The target is the TipAS antibiotic-recognition domain-containing protein from Enterococcus.

Target sequence: MDDEKYFVGELINLESDLAEKTKFLFEDLMDNSDKRIQLGEFRLAEVNSLKDKLDLFLKIKPEQQHTELLSLISFWERTFHEMKNVFEENDSNTSWMSSEYNNYQAQHVIVDEMIRTYYKSLKDE

Starting minibinder sequence: SPPMTPAELIAELRRALVRLVAQANRRVQLVRDKPPEVREAARREAEALKRSVRQFVARLIDFLRR

Predicted starting complex, target first:
């Protein structure tokens, strides 16, 4: 009955969608420079749109701005910065991007578990 | 800085809706020189995204008006 479970469910969906598409983009940038040229700008725009949705959600529901989630967003922003560098410069050196993505992914695991555990604790009537 | 009012948040959501719809349309333009199957997939994804964003924004505005 309470909207809280609905909005925590939305947070799960937003965070999971961003993580999934960020992973797809990361894999494309690691594996195939021709994919970078052909689809990279499309994929970059996709993940940026998902991040915009998450940012909007957190403005409306500021109580969801937990320290762990804010750290996740910081790692995502660093990862996205490096993804743009790899794409725009057609850079064969992906070490910085991989390093930031690993930090992001590790934090994603923590946050995903945290918000799903909280979701399960809420009354679902 | 002071918290935003519901009216200010609704205005921001409406601006965000315009921005997110424009981004979806831009995604279609980014593949306009690709094979037809890629263009059609991009159009389908863009229309789905626009529907999702409209629903998302509508639900948040509805919440803010309660």
């Amino acid at each position: 009955m309470d909207d809280e479970k609905y909005f925590v469910g939305e947070l799960i969906n937003l965070e999971s969608d961003l993580a999934e598409k960020t992973k797809f983009l990361f894999e494309d940038l690691m594996d195939n420079s021709d994919k970078r040229i052909q689809l990279g700008e499309f994929r970059l725009a996709e993940v940026n749109s998902l991040k915009d949705k998450l940012d909007l959600f957190l403005k409306i529901k500021p109580e969801q701005q937990h320290t762990e989630l804010l750290s996740l967003i910081s790692f995502w922003e660093r990862t996205f910065h490096e993804m743009k560098n790899v794409f725009e410069e057609n850079d064969s050196n992906t070490s910085w991007m991989s390093s930031e993505y690993n930090n992001y992914q590790a934090q994603h695991v923590i946050v995903d578990e945290m918000i799903r555990t909280y979701y399960k604790s809420l009354k679902d009537e | 800085s002071p918290p935003m009012t519901p009216a200010e948040l609704i205005a921001e959501l409406r601006r965000a809706l315009v921005r997110l719809v424009a981004q979806a349309n831009r995604r279609v333009q980014l593949v306009r020189d690709k094979p037809p199957e890629v263009r059609e997939a991009a159009r389908r994804e863009a229309e789905a995204l626009k529907r999702s964003v409209r629903q998302f924004v509508a639900r948040l505005i509805d919440f803010l008006r309660r």

Every structure and binding outcome here comes from computation, not from experiment.

## Mutant 1

In the binder's second helix, F63 rests against target F7, I60 and K61. How does F63R alter the interaction?

Result: The predicted interaction is greatly enhanced, and this mutant becomes the working design. R63 lies against target D3, Y6 and F7 and forms a salt bridge with D3. A polar side chain probably suits this partly acidic patch better than an aromatic ring.

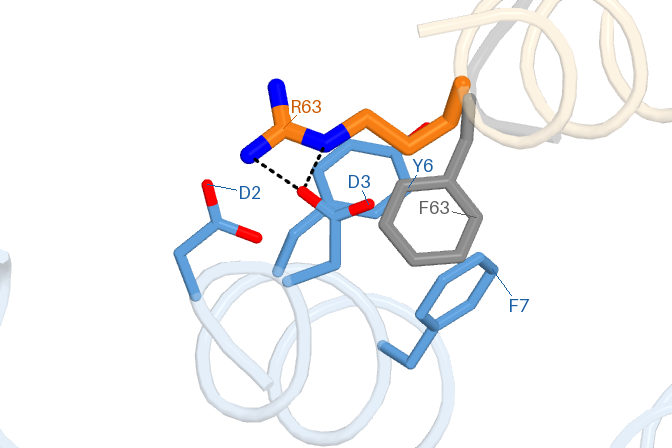
F63R beside target D2, D3, Y6 and F7, with the old side chain gray, the new one orange and target residues blue. Dashes in these pictures mark polar contacts in a single prediction; the text counts only contacts that most of the models share.

## Mutant 2

In the binder's first helix, L13 touches target L56 and I60, while L20 meets target D52. Does L13A+L20P do anything to binding?

Result: Yes, it weakens predicted binding, so it is dropped. A13 no longer reaches target I60, and P20 only grazes target D52. Either lost packing or proline's disruption of the helix could be responsible.

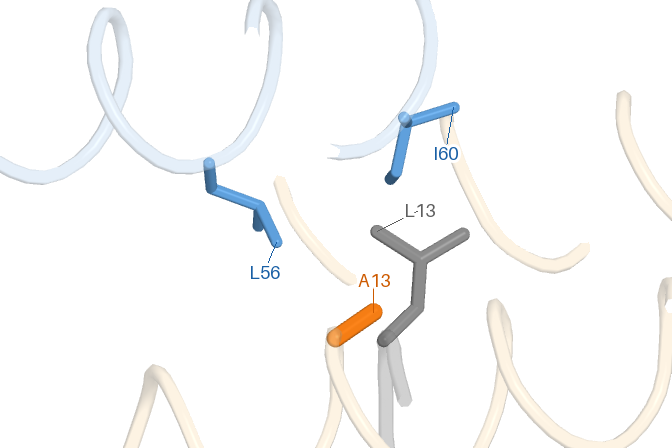
L13A with target L56 and I60.

## Mutant 3

Binder E45, in helix 2, touches target F42 near the like-charged E46, and binder R63 pairs with target D3. Does E45N+R63Y weaken binding?

Result: Yes, predicted binding falls sharply, and the working design stands. N45 hydrogen-bonds to target E46 and Y63 to target K61, but the contacts with target D3 and Y6 disappear. The ring at 63 may be at fault, though the two effects cannot be separated.

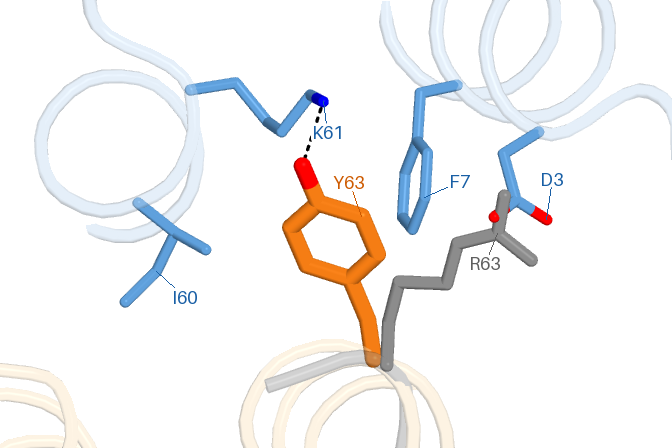
R63Y with target D3, F7, I60 and K61.

## Mutant 4

Binder A24, in helix 1, makes no consistent contact. Is complex formation favoured or disfavoured by A24H?

Result: Favoured in the prediction, so A24H joins the working design. H24 hydrogen-bonds to target S49, apparently spanning a gap that alanine cannot.

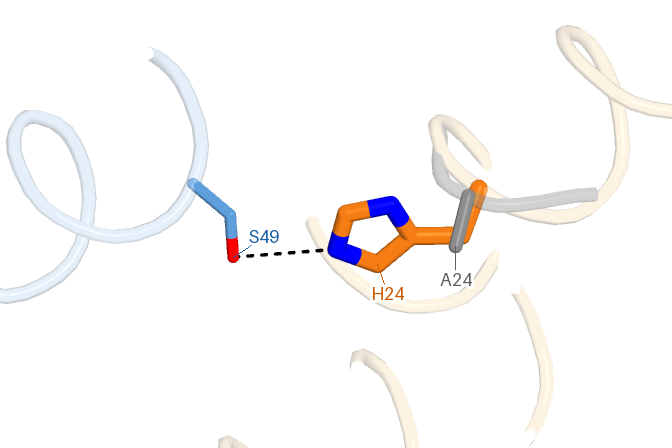
A24H with target S49.

## Mutant 5

Binder L13 sits against target L56 and I60, and F56, in helix 2, nestles among target L14, K53 and F57. Can you order L13F+F56Y without worrying about losing binding?

Result: No, binding is expected to drop steeply, and the pair is rejected. The model finds no reliable arrangement of the complex, so contacts cannot explain the loss. Both side chains grow, which might crowd the interface.

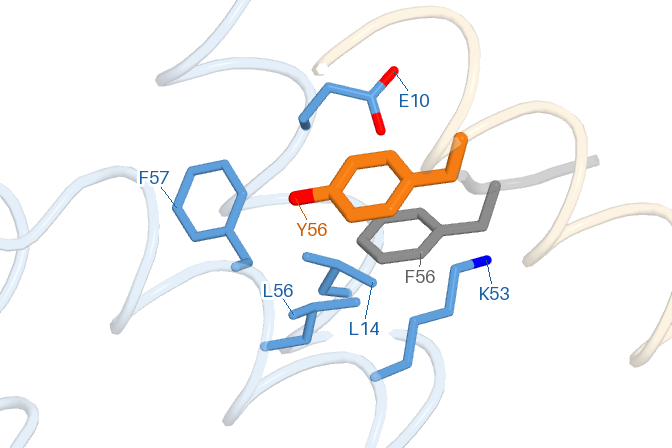
F56Y with target L14, K53 and F57.

## Mutant 6

In binder helix 2, A41 touches target F42, and F56 contacts target L14, K53 and F57. Does A41I+F56S bring stronger binding than the working design?

Result: No, modelled binding weakens greatly, and neither is kept. I41 meets target L39, while S56 hydrogen-bonds to target K53 but gives up the ring's packing. Binder H24 also loses its hydrogen bond. Vacating a largely hydrophobic site is a plausible cause.

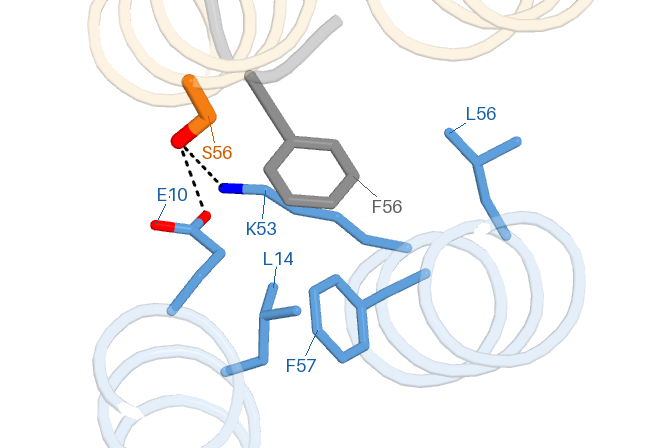
F56S with target L14, K53 and F57.

## Mutant 7

Binder V57, in helix 2, only brushes target L56, while R63 touches target M1, Y6 and F7 and pairs with D3. How does V57L+R63M change the interaction?

Result: The predicted interaction is greatly diminished, so the working design stays. Methionine cannot form a salt bridge, but there is no trustworthy model of this complex to show which mutation matters.

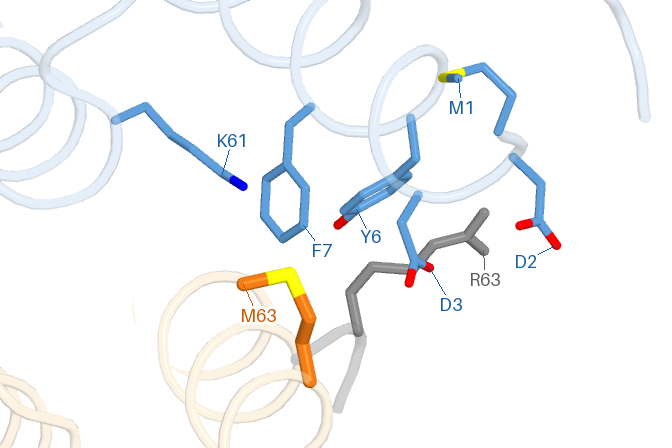
R63M with target M1, D3, Y6 and F7.

## Mutant 8

Binder V57 lies just within reach of target L56. Does V57L alone affect binding at all?

Result: Yes, it severely weakens predicted binding and is discarded. L57 now presses against target L56, so added contact is no guarantee of improvement. The larger side chain may disturb how the helices seat, and it could account for the previous mutant's loss by itself.

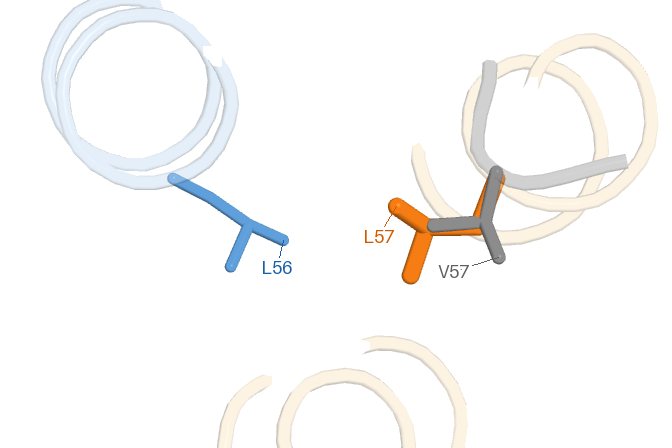
V57L with target L56.

## Mutant 9

Binder A16, in helix 1, lies against target L56. Does A16R weaken binding?

Result: Yes, in the prediction it does, so alanine stays. R16 still touches target L56 but brings positive charge near target K59, whose salt bridge with binder E12 disappears. Binder H24 loses its hydrogen bond too. Repulsion and bulk are likely contributors.

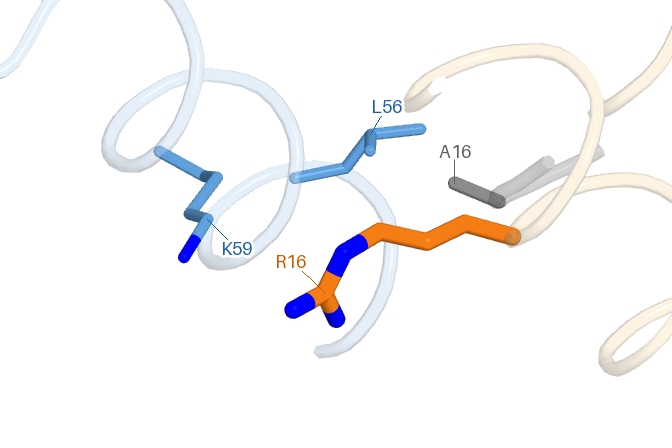
A16R with target L56 and K59.

## Mutant 10

In binder helix 1, L9 touches target I60 and R27 touches target A45. Does L9K+R27N favour or disfavour complex formation?

Result: Formation is predicted to be favoured, and both mutations enter the working design. K9 keeps the contact with target I60 and hydrogen-bonds to its backbone, despite the nearby target K61. N27 fits against target F42, A45 and E46 and hydrogen-bonds to E46 and S49, while binder H24 lets go of S49. The new bonds may explain the gain, but neither mutation is tested alone.

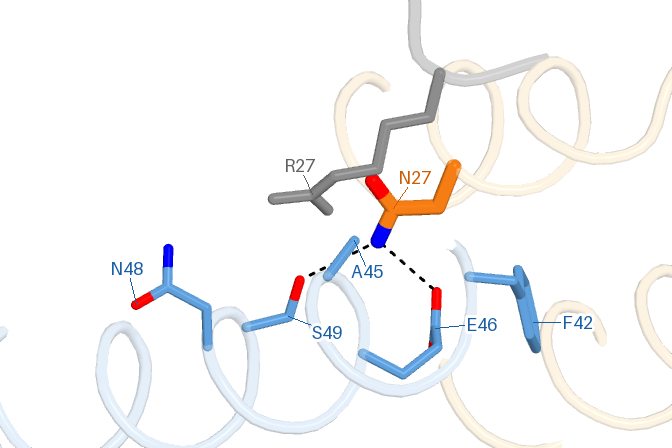
R27N with target F42, A45, E46 and S49.

## Mutant 11

Binder S52, in helix 2, scarcely reaches target K53. Can you order S52E without risking binding?

Result: Yes, predicted binding holds steady, though the mutation is not adopted. E52 finds no lasting partner, even with a lysine nearby.

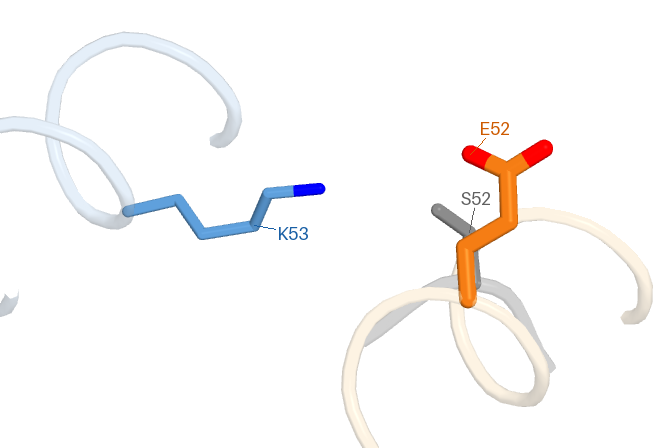
S52E with target K53.

## Mutant 12

Binder S52 still sits at the fringe of target K53. Does the shorter acid in S52D bring stronger binding?

Result: No, computed binding roughly matches the working design, which keeps serine. D52 does form a salt bridge with target K53, but this perhaps only repays the cost of stripping water from the charges.

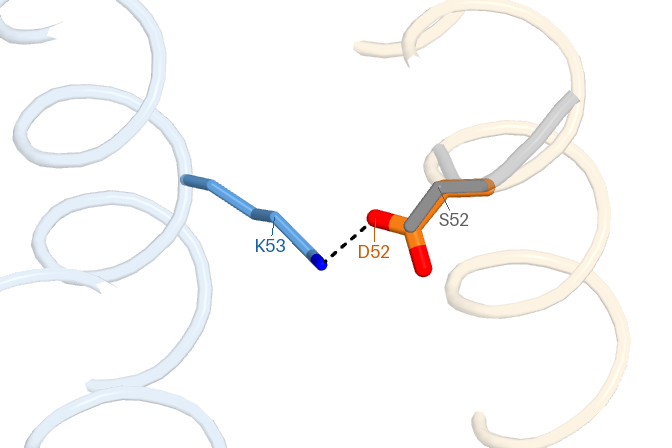
S52D with target K53.

## Mutant 13

Binder A42, early in helix 2, rests on target F42. How does A42P alter the interaction?

Result: It leaves the modelled interaction essentially unaltered and is not carried forward. P42 keeps the same contact, and proline may be tolerable this near the start of a helix.

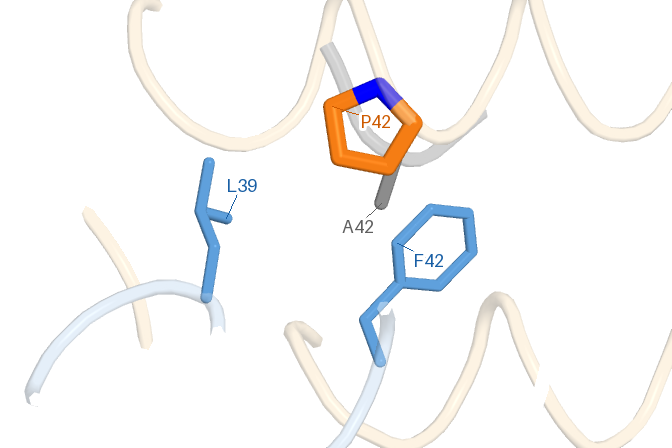
A42P with target L39 and F42.

## Mutant 14

Binder V28, in helix 1, skims target F42, while R63 pairs with target D3 and touches Y6 and F7. Does V28I+R63N do anything to binding?

Result: Not really, it is predicted to be neutral and is set aside. I28 remains marginal, and N63 keeps target Y6 and F7 without the salt bridge. Unless I28 compensates, position 63 does not seem to need a charge.

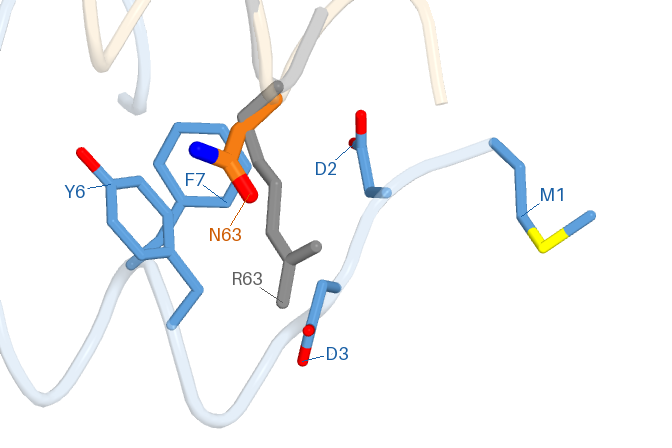
R63N with target D3, Y6 and F7.

## Mutant 15

Binder V38, in helix 2, contacts target Q38 and L39. Does V38D weaken binding?

Result: No, predicted binding looks unaffected, and valine stays. D38 retains only target L39, and binder E45 loses a salt bridge with target R43. This end of the interface seems forgiving, though new contacts from binder M4 to target K59 and I60 may compensate.

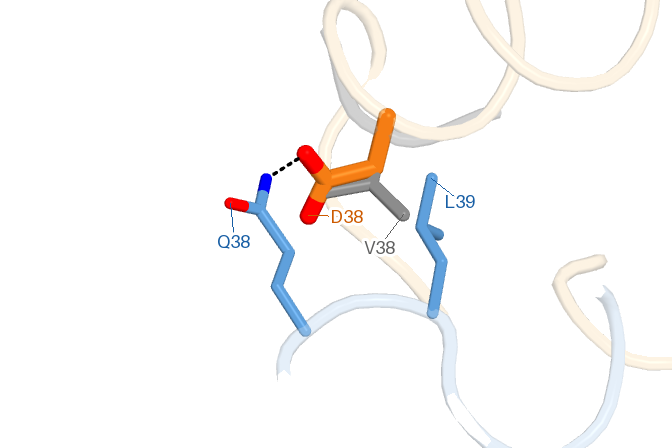
V38D with target Q38 and L39.

## Mutant 16

Binder E45 touches target F42 and pairs with target R43. Is complex formation favoured or disfavoured by E45D?

Result: Neither, according to the prediction, so glutamate remains. D45 keeps target F42 but loses the salt bridge and sits near the acidic target E46, suggesting that the bridge contributes little.

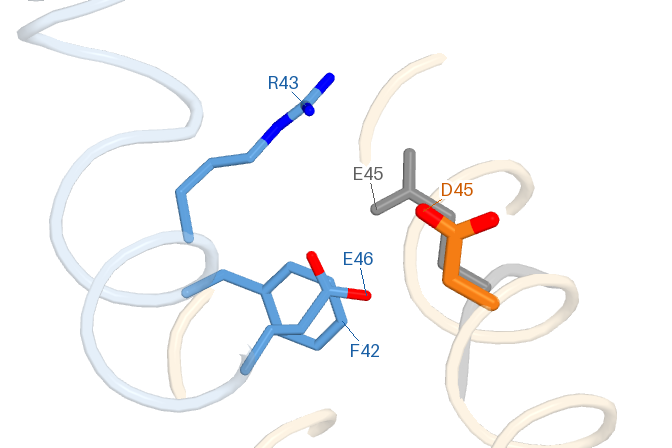
E45D with target F42, R43 and E46.

## Mutant 17

Binder L13 spans target L56 and I60, and R63 engages target D3, Y6 and F7. Can you order L13V+R63Y without fear of losing binding?

Result: No, binding is expected to drop, and the pair is left out. V13 loses target L56, while Y63 touches the same three residues as arginine without a salt bridge. Reduced packing at 13, the ring at 63 or both may be responsible.

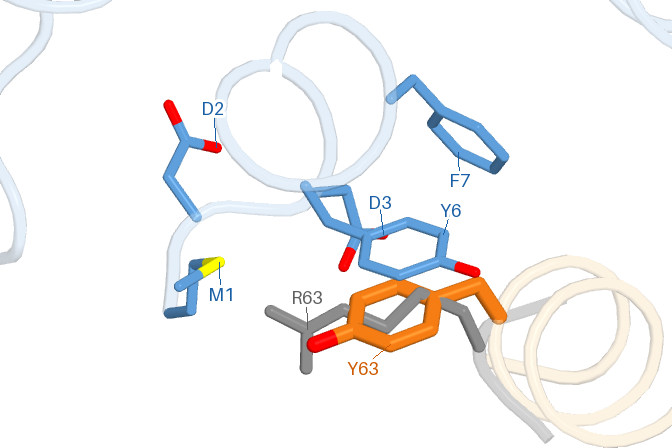
R63Y with target D3, Y6 and F7.

## Mutant 18

Binder L64, late in helix 2, leans on target F7. Does L64I bring about stronger binding?

Result: No, predicted binding is about level with the working design, which keeps leucine. I64 makes only glancing contact with target F7 and I60, so close packing here appears dispensable.

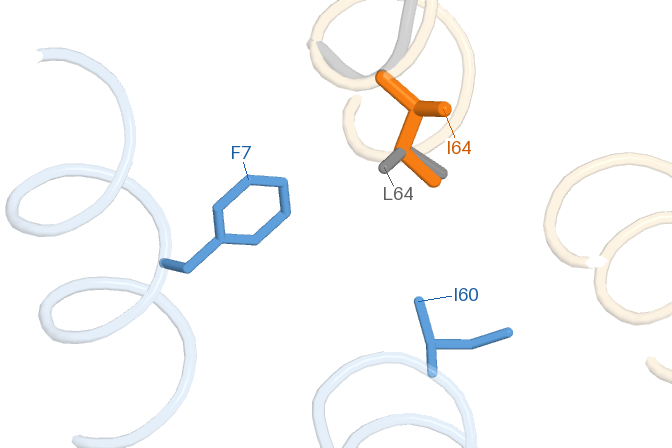
L64I with target F7 and I60.

## Mutant 19

Binder L13 contacts target L56 and I60, and binder F56 contacts target L14, K53 and F57. How does L13F+F56M alter the interaction?

Result: The computed interaction is greatly diminished, and neither is retained. F13 keeps both partners, but M56 loses target F57. Missing aromatic packing at 56 or excess bulk at 13 could explain the decline.

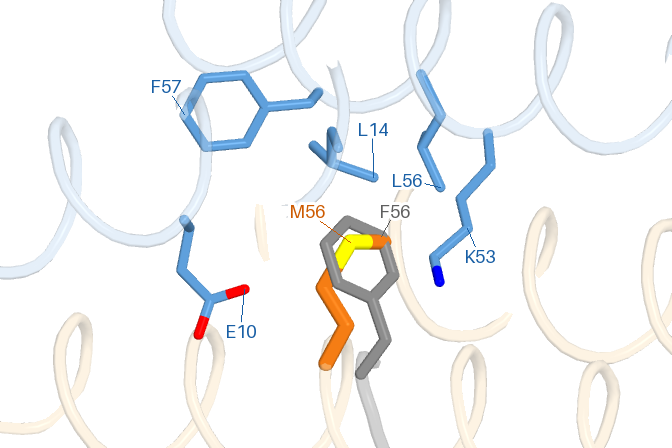
F56M with target L14, K53 and F57.

## What the target wants

The best design carries L9K+A24H+R27N+F63R and is predicted to bind far better than the start, with a confidently modelled interface.

Final sequence: SPPMTPAEKIAELRRALVRLVAQHNRNVQLVRDKPPEVREAARREAEALKRSVRQFVARLIDRLRR

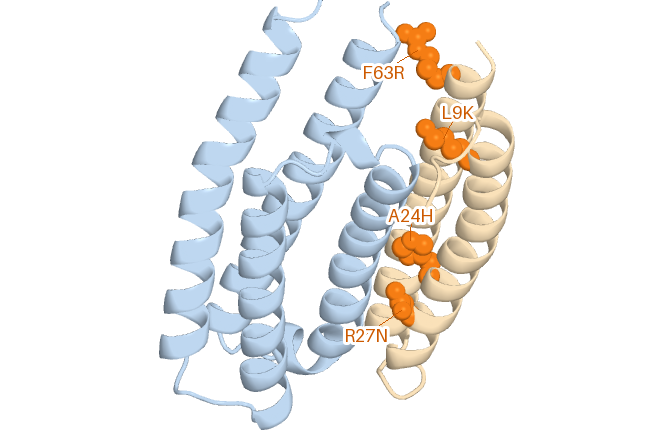
The whole final complex, with the target pale blue, the binder pale orange and the side chains changed by L9K+A24H+R27N+F63R as orange spheres.

The predictions favour a closely fitted hydrophobic centre: binder F56 against target L14, K53 and F57, binder L13 against target L56 and I60, and the compact binder residues A16 and V57 beside target L56. Every mutant that changes 13 or 56 fares worse, although each carries two mutations.

Around that centre, they favour polar side chains. Binder H24 and N27 offer hydrogen bonds to the target's E46 and S49 patch, with H24 bonding to E46 in the final model, and binder K9 reaches the backbone of target I60. At binder position 63, arginine suits target D3, Y6 and F7, and asparagine appears acceptable.

The predictions argue against leucine at binder position 57, arginine at 16 and phenylalanine at 63. Paired mutations also cast doubt on tyrosine at 63 and proline at 20. The substitutions tried at 28, 38, 42, 52 and 64, like E45D, make little predicted difference, even when they add or remove a salt bridge.